The target is a DUF1805 domain-containing protein from Moritella, possibly a single domain of it.

Target sequence: MKAKMIRYELEKPLLIIKEKQGMLACAYINVETCNKTNEACAIVSGVSSYEDMMSAKIIAVSNKALNLGVNVGDTGMSAINRFK

Starting antibody Fv, with each chain numbered sequentially: VH: EVQLVESGGGLVQPGGSLRLSCAASGFDFSVYQMHWVRQAPGKGLEWVGLIVSLQGFIIYDPKFQDRATISADNSKNTAYLQMNSLRAEDTAVYYCARLVDGAFDYWGQGTLVTVSS VL: DIQMTQSPSSLSASVGDRVTITCRASRDIKGFLNWYQQKPGKAPKVLIYYADTLAEGVPSRFSGSGSGTDYTLTISSLQPEDFATYYCLQGYDYPLTFGQGTKVEIK

Backbone model:
Amino acid sequence: MKAKMIRYELEKPLLIIKEKQGMLACAYINVETCNKTNEACAIVSGVSSYEDMMSAKIIAVSNKALNLGVNVGDTGMSAINRFK
Amino acid sequence: EVQLVESGGGLVQPGGSLRLSCAASGFDFSVYQMHWVRQAPGKGLEWVGLIVSLQGFIIYDPKFQDRATISADNSKNTAYLQMNSLRAEDTAVYYCARLVDGAFDYWGQGTLVTVSS
Amino acid sequence: DIQMTQSPSSLSASVGDRVTITCRASRDIKGFLNWYQQKPGKAPKVLIYYADTLAEGVPSRFSGSGSGTDYTLTISSLQPEDFATYYCLQGYDYPLTFGQGTKVEIK
């Protein structure tokens, strides 16, 4: 399946790249919630475009994302590769 | 500057125990995957396990799960590997390494454990 | 566990030669394959990650390729400082597993 990309205009854009096994999301998304729902989430901040998200460093990961091999400090592109 | 320094190696008798330390500096190690890798003299690299201490995430190679314990002390920015019931086959240089983007980007210098009578 | 079969176990080559080392995984590792160089008495150093991405500071004579189960490290023109043992590592699934290593001897 192709990735689903979400952009919703708020004061900063709400950005999500959803892949088969998890999602790369902007800081509007909370990893505590992802853990409660058993979602694989990797969070980046300071991003205004999908290109920004791919190059940004991950600042937080849910437990399921960690179990898939996605870590704090990884690039967004690395997380996307894990989530495909 | 990222640095990793292992310590605690030495000579130990068969059946004994040893705790190795990996002191990290230049980064907040608690959020990173910190790994232990060992190498017997003249042999290849062997993965032992990992910790992400902030999340309490620990994985071992099943070969070591019965007698190895990986832990951390965040106040000292230090990870530990406790090995019990040591045998001659456990003689190796033990490295710690940080994993980023799926690769070990920094390694310590290693600490030698010798298991001998 | 994913088995990594590395070949050859050793080789001898002259300065300037093209050297190729291969790793085969027992199942698809989705490009999560790294290459490391280790010189005697030193810790390993990453050369290539994610199959084909050159690590910072690594000379461009090193390259990686492959997908699925089959991966290759190439040194396009061997230099005297490339005498070392090379290891592949799969980082796809736990436990992480290394190939058995390839010792490259010059001359």
């Amino acid at each position: 399946m192709k990735a689903k990309m979400i952009r919703y205009e708020l004061e900063k854009p709400l950005l999500i790249i959803k892949e088969k096994q998890g999602m790369l999301a902007c800081a509007y998304i909370n990893v505590e919630t992802c853990n409660k729902t058993n979602e694989a989430c990797a969070i980046v901040s300071g991003v205004s475009s999908y290109e920004d998200m791919m190059s940004a460093k991950i600042i937080a990961v849910s437990n399921k994302a960690l179990n898939l091999g996605v870590n704090v400090g990884d690039t967004g592109m690395s997380a996307i590769n894990r989530f495909k | 500057e990222v640095q990793l320094v292992e310590s605690g190696g030495g000579l130990v008798q068969p059946g004994g125990s040893l705790r190795l330390s990996c002191a990290a500096s230049g980064f907040d190690f608690s959020v990173y995957q910190m790994h232990w890798v060992r190498q017997a003299p003249g042999k290849g690299l062997e993965w032992v396990g990992l910790i992400v201490s902030l999340q309490g995430f620990i994985i071992y190679d099943p070969k070591f799960q019965d007698r190895a314990t990986i832990s951390a002390d965040n106040s000292k920015n230090t990870a530990y590997l406790q090995m019990n019931s040591l045998r001659a086959e456990d003689t190796a240089v033990y490295y710690c390494a940080r994993l980023v983007d799926g690769a070990f980007d920094y390694w310590g210098q290693g600490t030698l454990v010798t298991v001998s009578s | 566990d994913i088995q990594m079969t590395q070949s050859p176990s050793s080789l001898s080559a002259s300065v300037g030669d093209r050297v190729t080392i291969t790793c085969r995984a027992s199942r698809d590792i989705k490009g999560f394959l790294n290459w490391y160089q280790q010189k005697p008495g030193k810790a390993p150093k990453v050369l290539i990650y994610y199959a084909d991405t050159l690590a910072e500071g690594v000379p461009s004579r090193f390259s990686g390729s492959g997908s699925g189960t089959d991966y290759t490290l190439t040194i396009s023109s061997l230099q005297p400082e490339d005498f070392a043992t090379y290891y592949c590592l799969q980082g796809y699934d736990y436990p992480l597993t290394f190939g058995q290593g390839t010792k490259v001897e010059i001359k």

All structures and outcomes below come from computation, so the effects are plausible predictions that have not been checked by measurement.

The first candidate carries light Y92F in CDR-L3, where the tyrosine hydrogen-bonds to target R82 through its backbone. Predicted binding is essentially unchanged, and the starting sequence remains the working design. Light F92 only grazes R82, and heavy D101 loses a hydrogen bond to target S78. The tyrosine hydroxyl appears to contribute little.

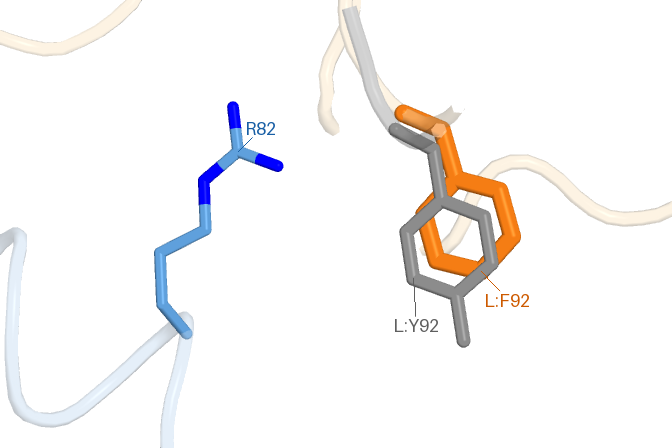
Light Y92F beside target R82, with the old side chain in gray, the new one in orange and target residues in blue. Dashes in these pictures mark polar contacts in a single prediction; the text counts only contacts that most of the models share.

Heavy F57I replaces a CDR-H2 phenylalanine that rests against L66 and N67 on a target helix. The replacement is predicted to weaken binding and is discarded. The model cannot place the complex reliably, so the new contacts are unknown. A flat ring may cover this helical surface better than a shorter, branched side chain.

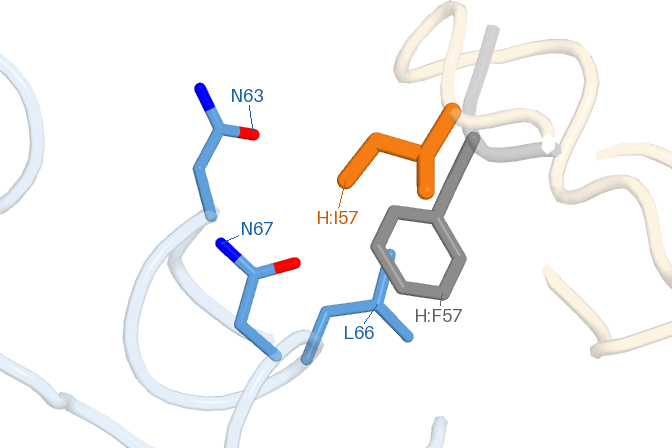
Heavy F57I with target N63, L66 and N67.

In the same loop, heavy Q55I removes a glutamine that lies against target L66 and hydrogen-bonds to target N63 and the V61 backbone. This candidate scores below the working design. Its binding mode is uncertain, but a branched, nonpolar side chain may be a poor match for the polar groups bordering L66.

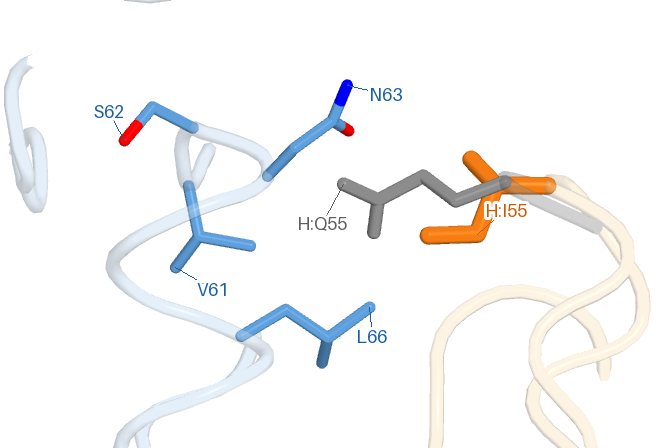
Heavy Q55I with target V61, S62, N63 and L66.

Heavy D101T alters CDR-H3. The aspartate packs against target T75 and S78 and hydrogen-bonds to both, including the T75 backbone. Its own backbone bonds to target D74, despite their like charges. The predicted effect is strongly negative, and the aspartate stays. No dependable structure emerges; presumably one hydroxyl cannot reproduce the bonding of a carboxylate.

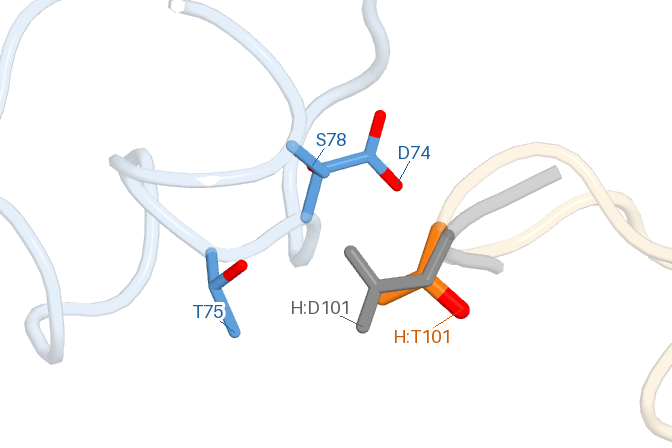
Heavy D101T with target D74, T75 and S78.

Heavy Y32R changes a CDR-H1 tyrosine that just brushes the target loop at V72 and G73. Predicted binding is improved, and this candidate becomes the working design. The arginine hydrogen-bonds to the V72 backbone, suggesting that a long, flexible donor can reach a carbonyl that the tyrosine leaves unused.

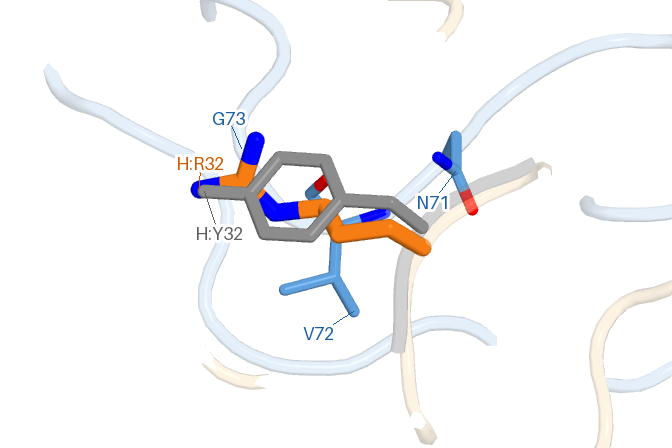
Heavy Y32R with target N71, V72 and G73.

Light Y92K returns to the CDR-L3 tyrosine, which in the working design makes only marginal contact with target R82. The replacement is predicted to be advantageous and is carried forward alongside heavy Y32R. The lysine is just as peripheral, so its contacts do not explain the gain.

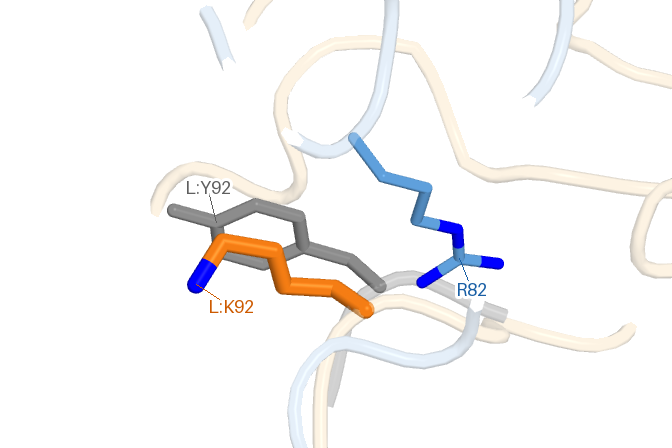
Light Y92K with target R82.

In CDR-H3, heavy V100Q replaces a valine that scarcely meets target G73 and D74. The change is predicted to be tolerated without benefit and is not adopted. Glutamine does add a hydrogen bond to the G73 backbone, but this may only repay the cost of displacing water and restraining a flexible side chain.

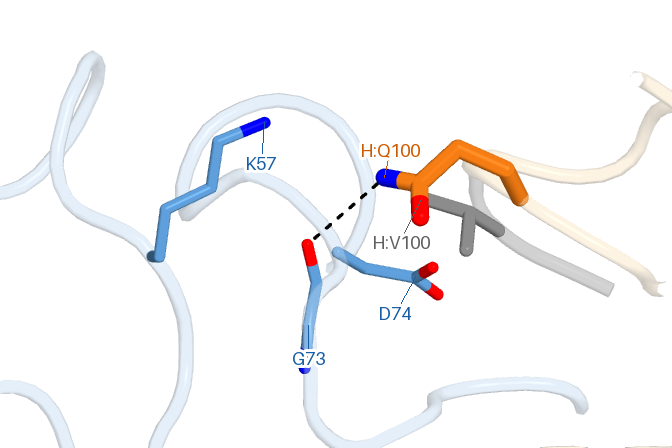
Heavy V100Q with target K57, G73 and D74.

Light F32L exchanges the CDR-L1 ring that packs against target N81 and R82, both helical residues. Predicted binding is sharply reduced, so the phenylalanine is retained. Leucine keeps the R82 contact but loses N81, while light Y50 in CDR-L2 shifts from target N81 to S78. Spanning both N81 and R82 probably requires the broad face of the ring.

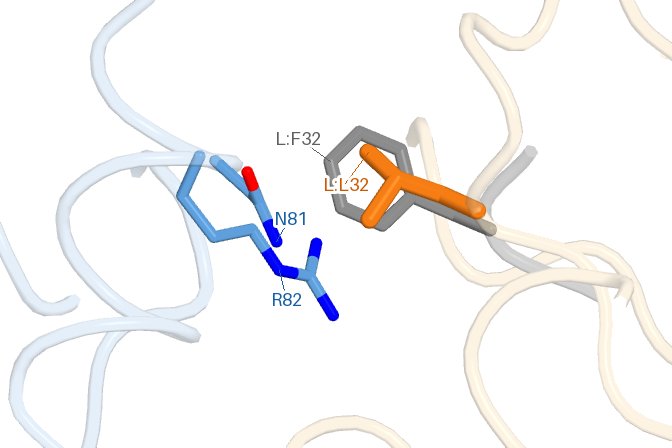
Light F32L with target N81 and R82.

Light F32Y adds a hydroxyl to that same ring over target N81 and R82. The candidate scores far below the working design. Tyrosine hydrogen-bonds to the backbone of both residues, and light K92 gains a backbone bond to R82. However, neither light residue 32 nor light Y50 now packs against N81, and heavy R32 loses its bond to target V72. Both replacements here disrupt packing on N81, which seems to matter more than added hydrogen bonds.

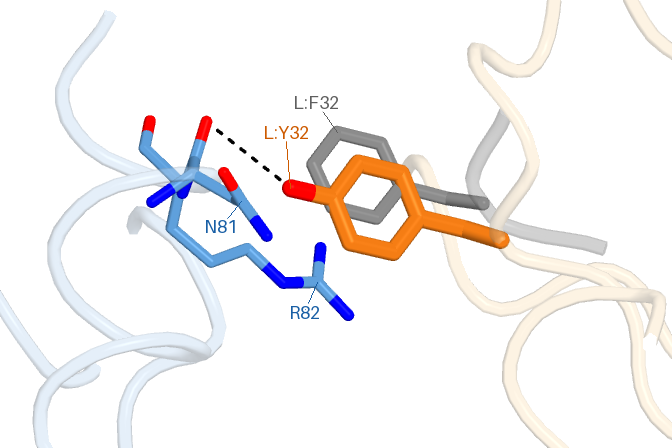
Light F32Y with target N81 and R82.

Heavy Q33L replaces a CDR-H1 glutamine that both packs against and hydrogen-bonds to target N71. The predicted effect is negative, and the replacement is dropped. Leucine preserves the packing but cannot form the bond, which may leave the N71 amide partly covered without a polar partner.

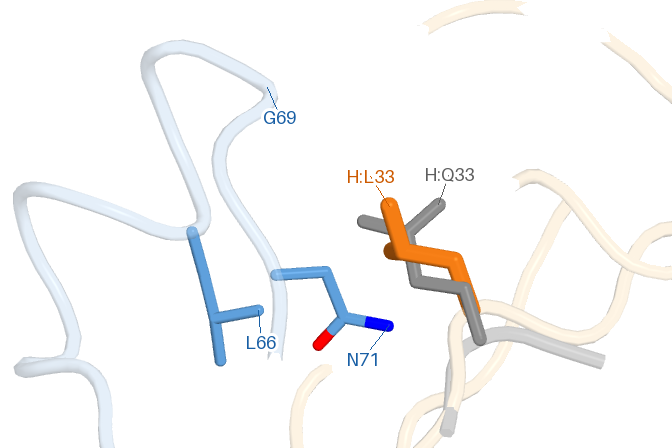
Heavy Q33L with target L66, G69 and N71.

Light G91L introduces a side chain in CDR-L3, where the glycine backbone hydrogen-bonds to target R82. It is predicted to weaken binding and is not kept. The backbone bond survives and heavy D101 gains packing against target T75, but heavy R32, V52 and Q55 lose their respective links to target V72, L66 and N63. Such distant losses suggest that the added bulk shifts how the whole antibody sits.

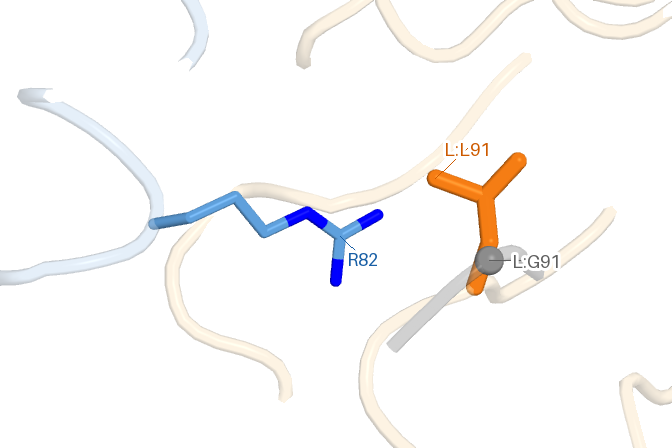
Light G91L with target R82.

Heavy D101K reverses the charge of the aspartate, which now packs against target D74 and S78 and hydrogen-bonds to D74, T75 and S78. The replacement is predicted to be severely damaging and is rejected. The model finds no reliable arrangement for the complex. Although lysine might seem a natural partner for D74, its side chain cannot accept hydrogen bonds and may be too long for the site.

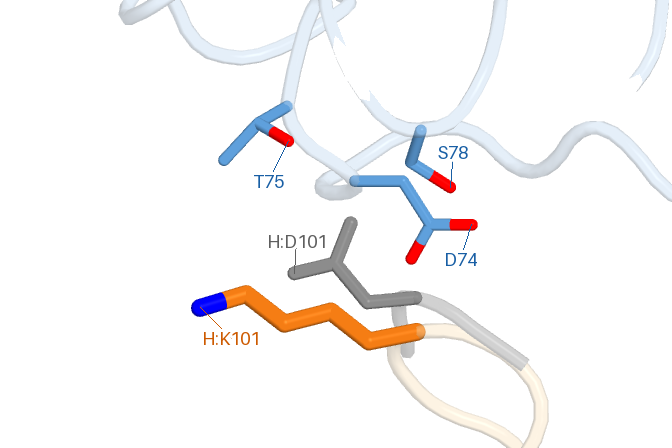
Heavy D101K with target D74, T75 and S78.

Heavy D101S puts a small polar residue in place of the same aspartate, next to target D74, T75 and S78. Predicted binding is greatly reduced, and the working design stands. Serine keeps the backbone-mediated bonds with D74 and T75 but loses the packing and the other bonds to T75 and S78. Heavy R32 also releases target V72. Together, the three replacements suggest that the carboxylate's hydrogen bonds outweigh any repulsion from D74.

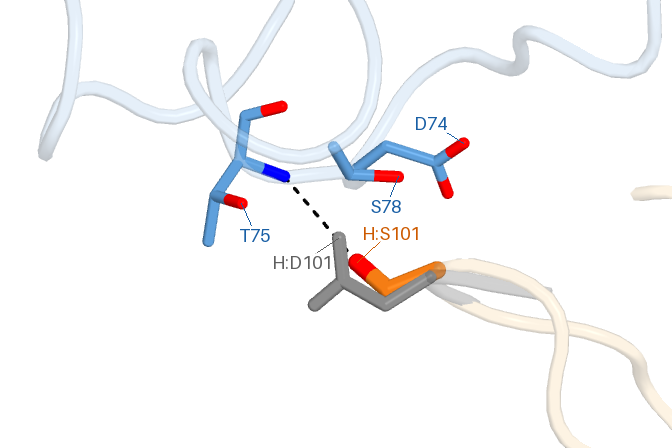
Heavy D101S with target D74, T75 and S78.

Heavy Q55N shortens the CDR-H2 glutamine that contacts target V61, N63 and L66. The candidate scores about level with the working design, which keeps its glutamine. Asparagine still lies against L66 but forms neither hydrogen bond. Heavy V52 leaves L66, while heavy D101 gains packing against target T75. The two bonds thus appear dispensable, so their loss alone is unlikely to explain the isoleucine result.

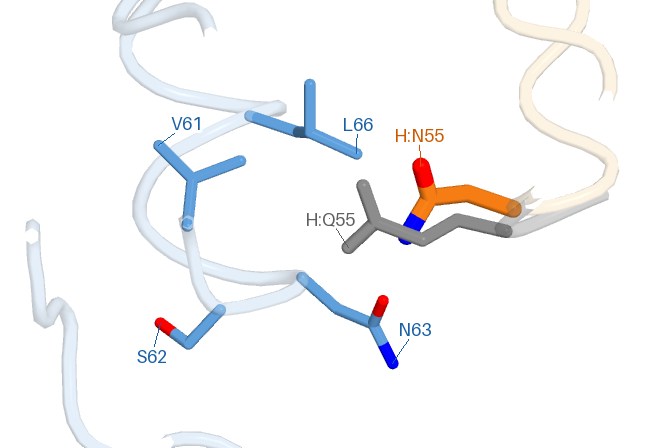
Heavy Q55N with target V61, S62, N63 and L66.

Light G91W places a large aromatic residue at the glycine whose backbone binds target R82. The predicted effect is strongly negative, and the glycine remains. Tryptophan keeps the bond and adds packing against R82, but heavy R32 loses its bond to target V72 and heavy D101 loses one to target T75. The penalty exceeds that of leucine, consistent with crowding that grows with side-chain size.

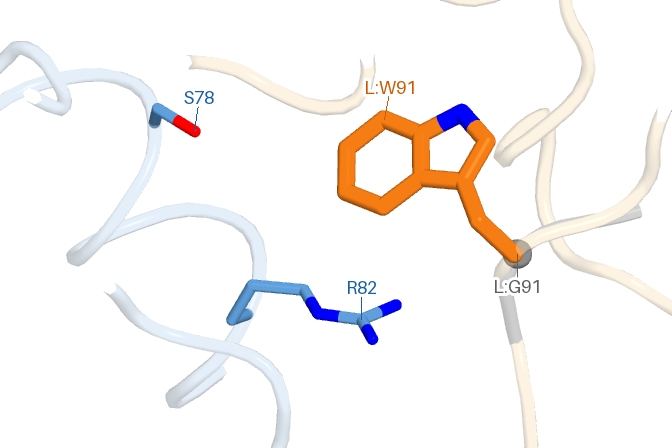
Light G91W with target S78 and R82.

Heavy Q55R substitutes a longer, charged residue for the glutamine that bonds to target V61 and N63 and rests on L66. It is predicted to strengthen binding and enters the working design. Arginine preserves all three interactions. Elsewhere, the heavy V31 backbone gains a bond to target N71 and heavy D101 packs against target T75, while heavy R32 loses its V72 bond and heavy V52 leaves L66. Arginine's reach and multiple donors may allow a better overall fit, though the contacts do not single out a cause.

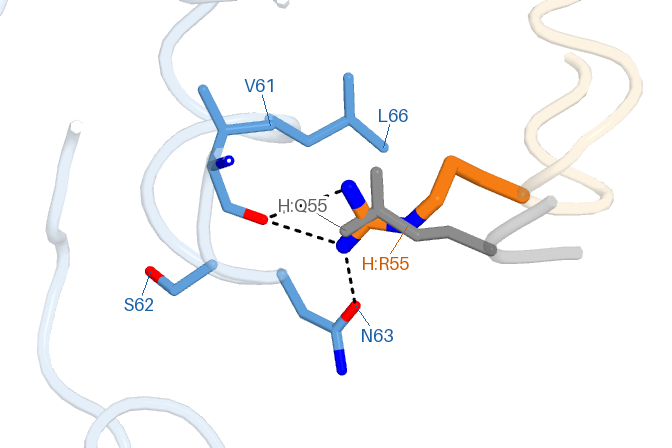
Heavy Q55R with target V61, S62, N63 and L66.

The best design overall combines heavy Y32R/Q55R with light Y92K. Its interface is modelled with confidence, and its predicted binding is greatly improved over the start.

Final sequence: VH: EVQLVESGGGLVQPGGSLRLSCAASGFDFSVRQMHWVRQAPGKGLEWVGLIVSLRGFIIYDPKFQDRATISADNSKNTAYLQMNSLRAEDTAVYYCARLVDGAFDYWGQGTLVTVSS VL: DIQMTQSPSSLSASVGDRVTITCRASRDIKGFLNWYQQKPGKAPKVLIYYADTLAEGVPSRFSGSGSGTDYTLTISSLQPEDFATYYCLQGKDYPLTFGQGTKVEIK

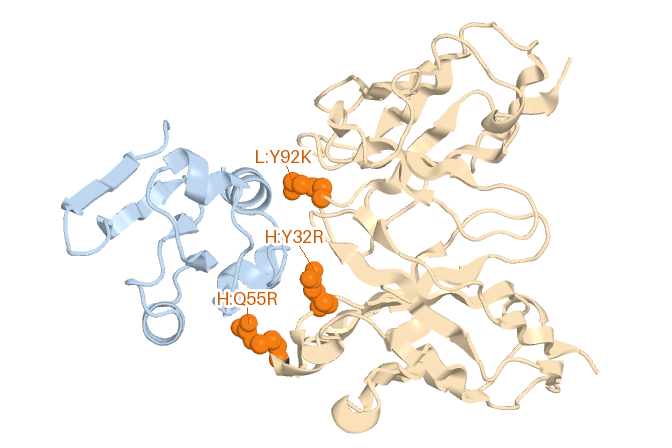
The final complex, with the target in pale blue, the binder in pale orange and side chains that differ from the start as orange spheres.

For this target, the predictions favor an interface built on heavy D101 and light F32. The aspartate supplies a compact hydrogen-bond acceptor for target T75 and S78, and threonine, serine or lysine should be avoided there despite the nearby negative charge. Target N81 and R82 are best covered by phenylalanine, supported by light Y50, with neither leucine nor tyrosine an adequate substitute. Light position 91 favors glycine, which offers its backbone to R82 without added bulk.

Around target L66, the predictions favor an aromatic ring at heavy 57 and a polar side chain at heavy 55, with arginine the best of those tried and isoleucine unfavorable at both. Target N71 prefers glutamine to leucine at heavy 33, although the final model shows only packing there, and heavy V31 adds contacts with N71 and V72. Arginine at heavy 32 and lysine at light 92 are also favored, though neither makes a substantial contact in the final model. Extra hydrogen bonds or bulk are not expected to help when they displace the packing and bonds already in place.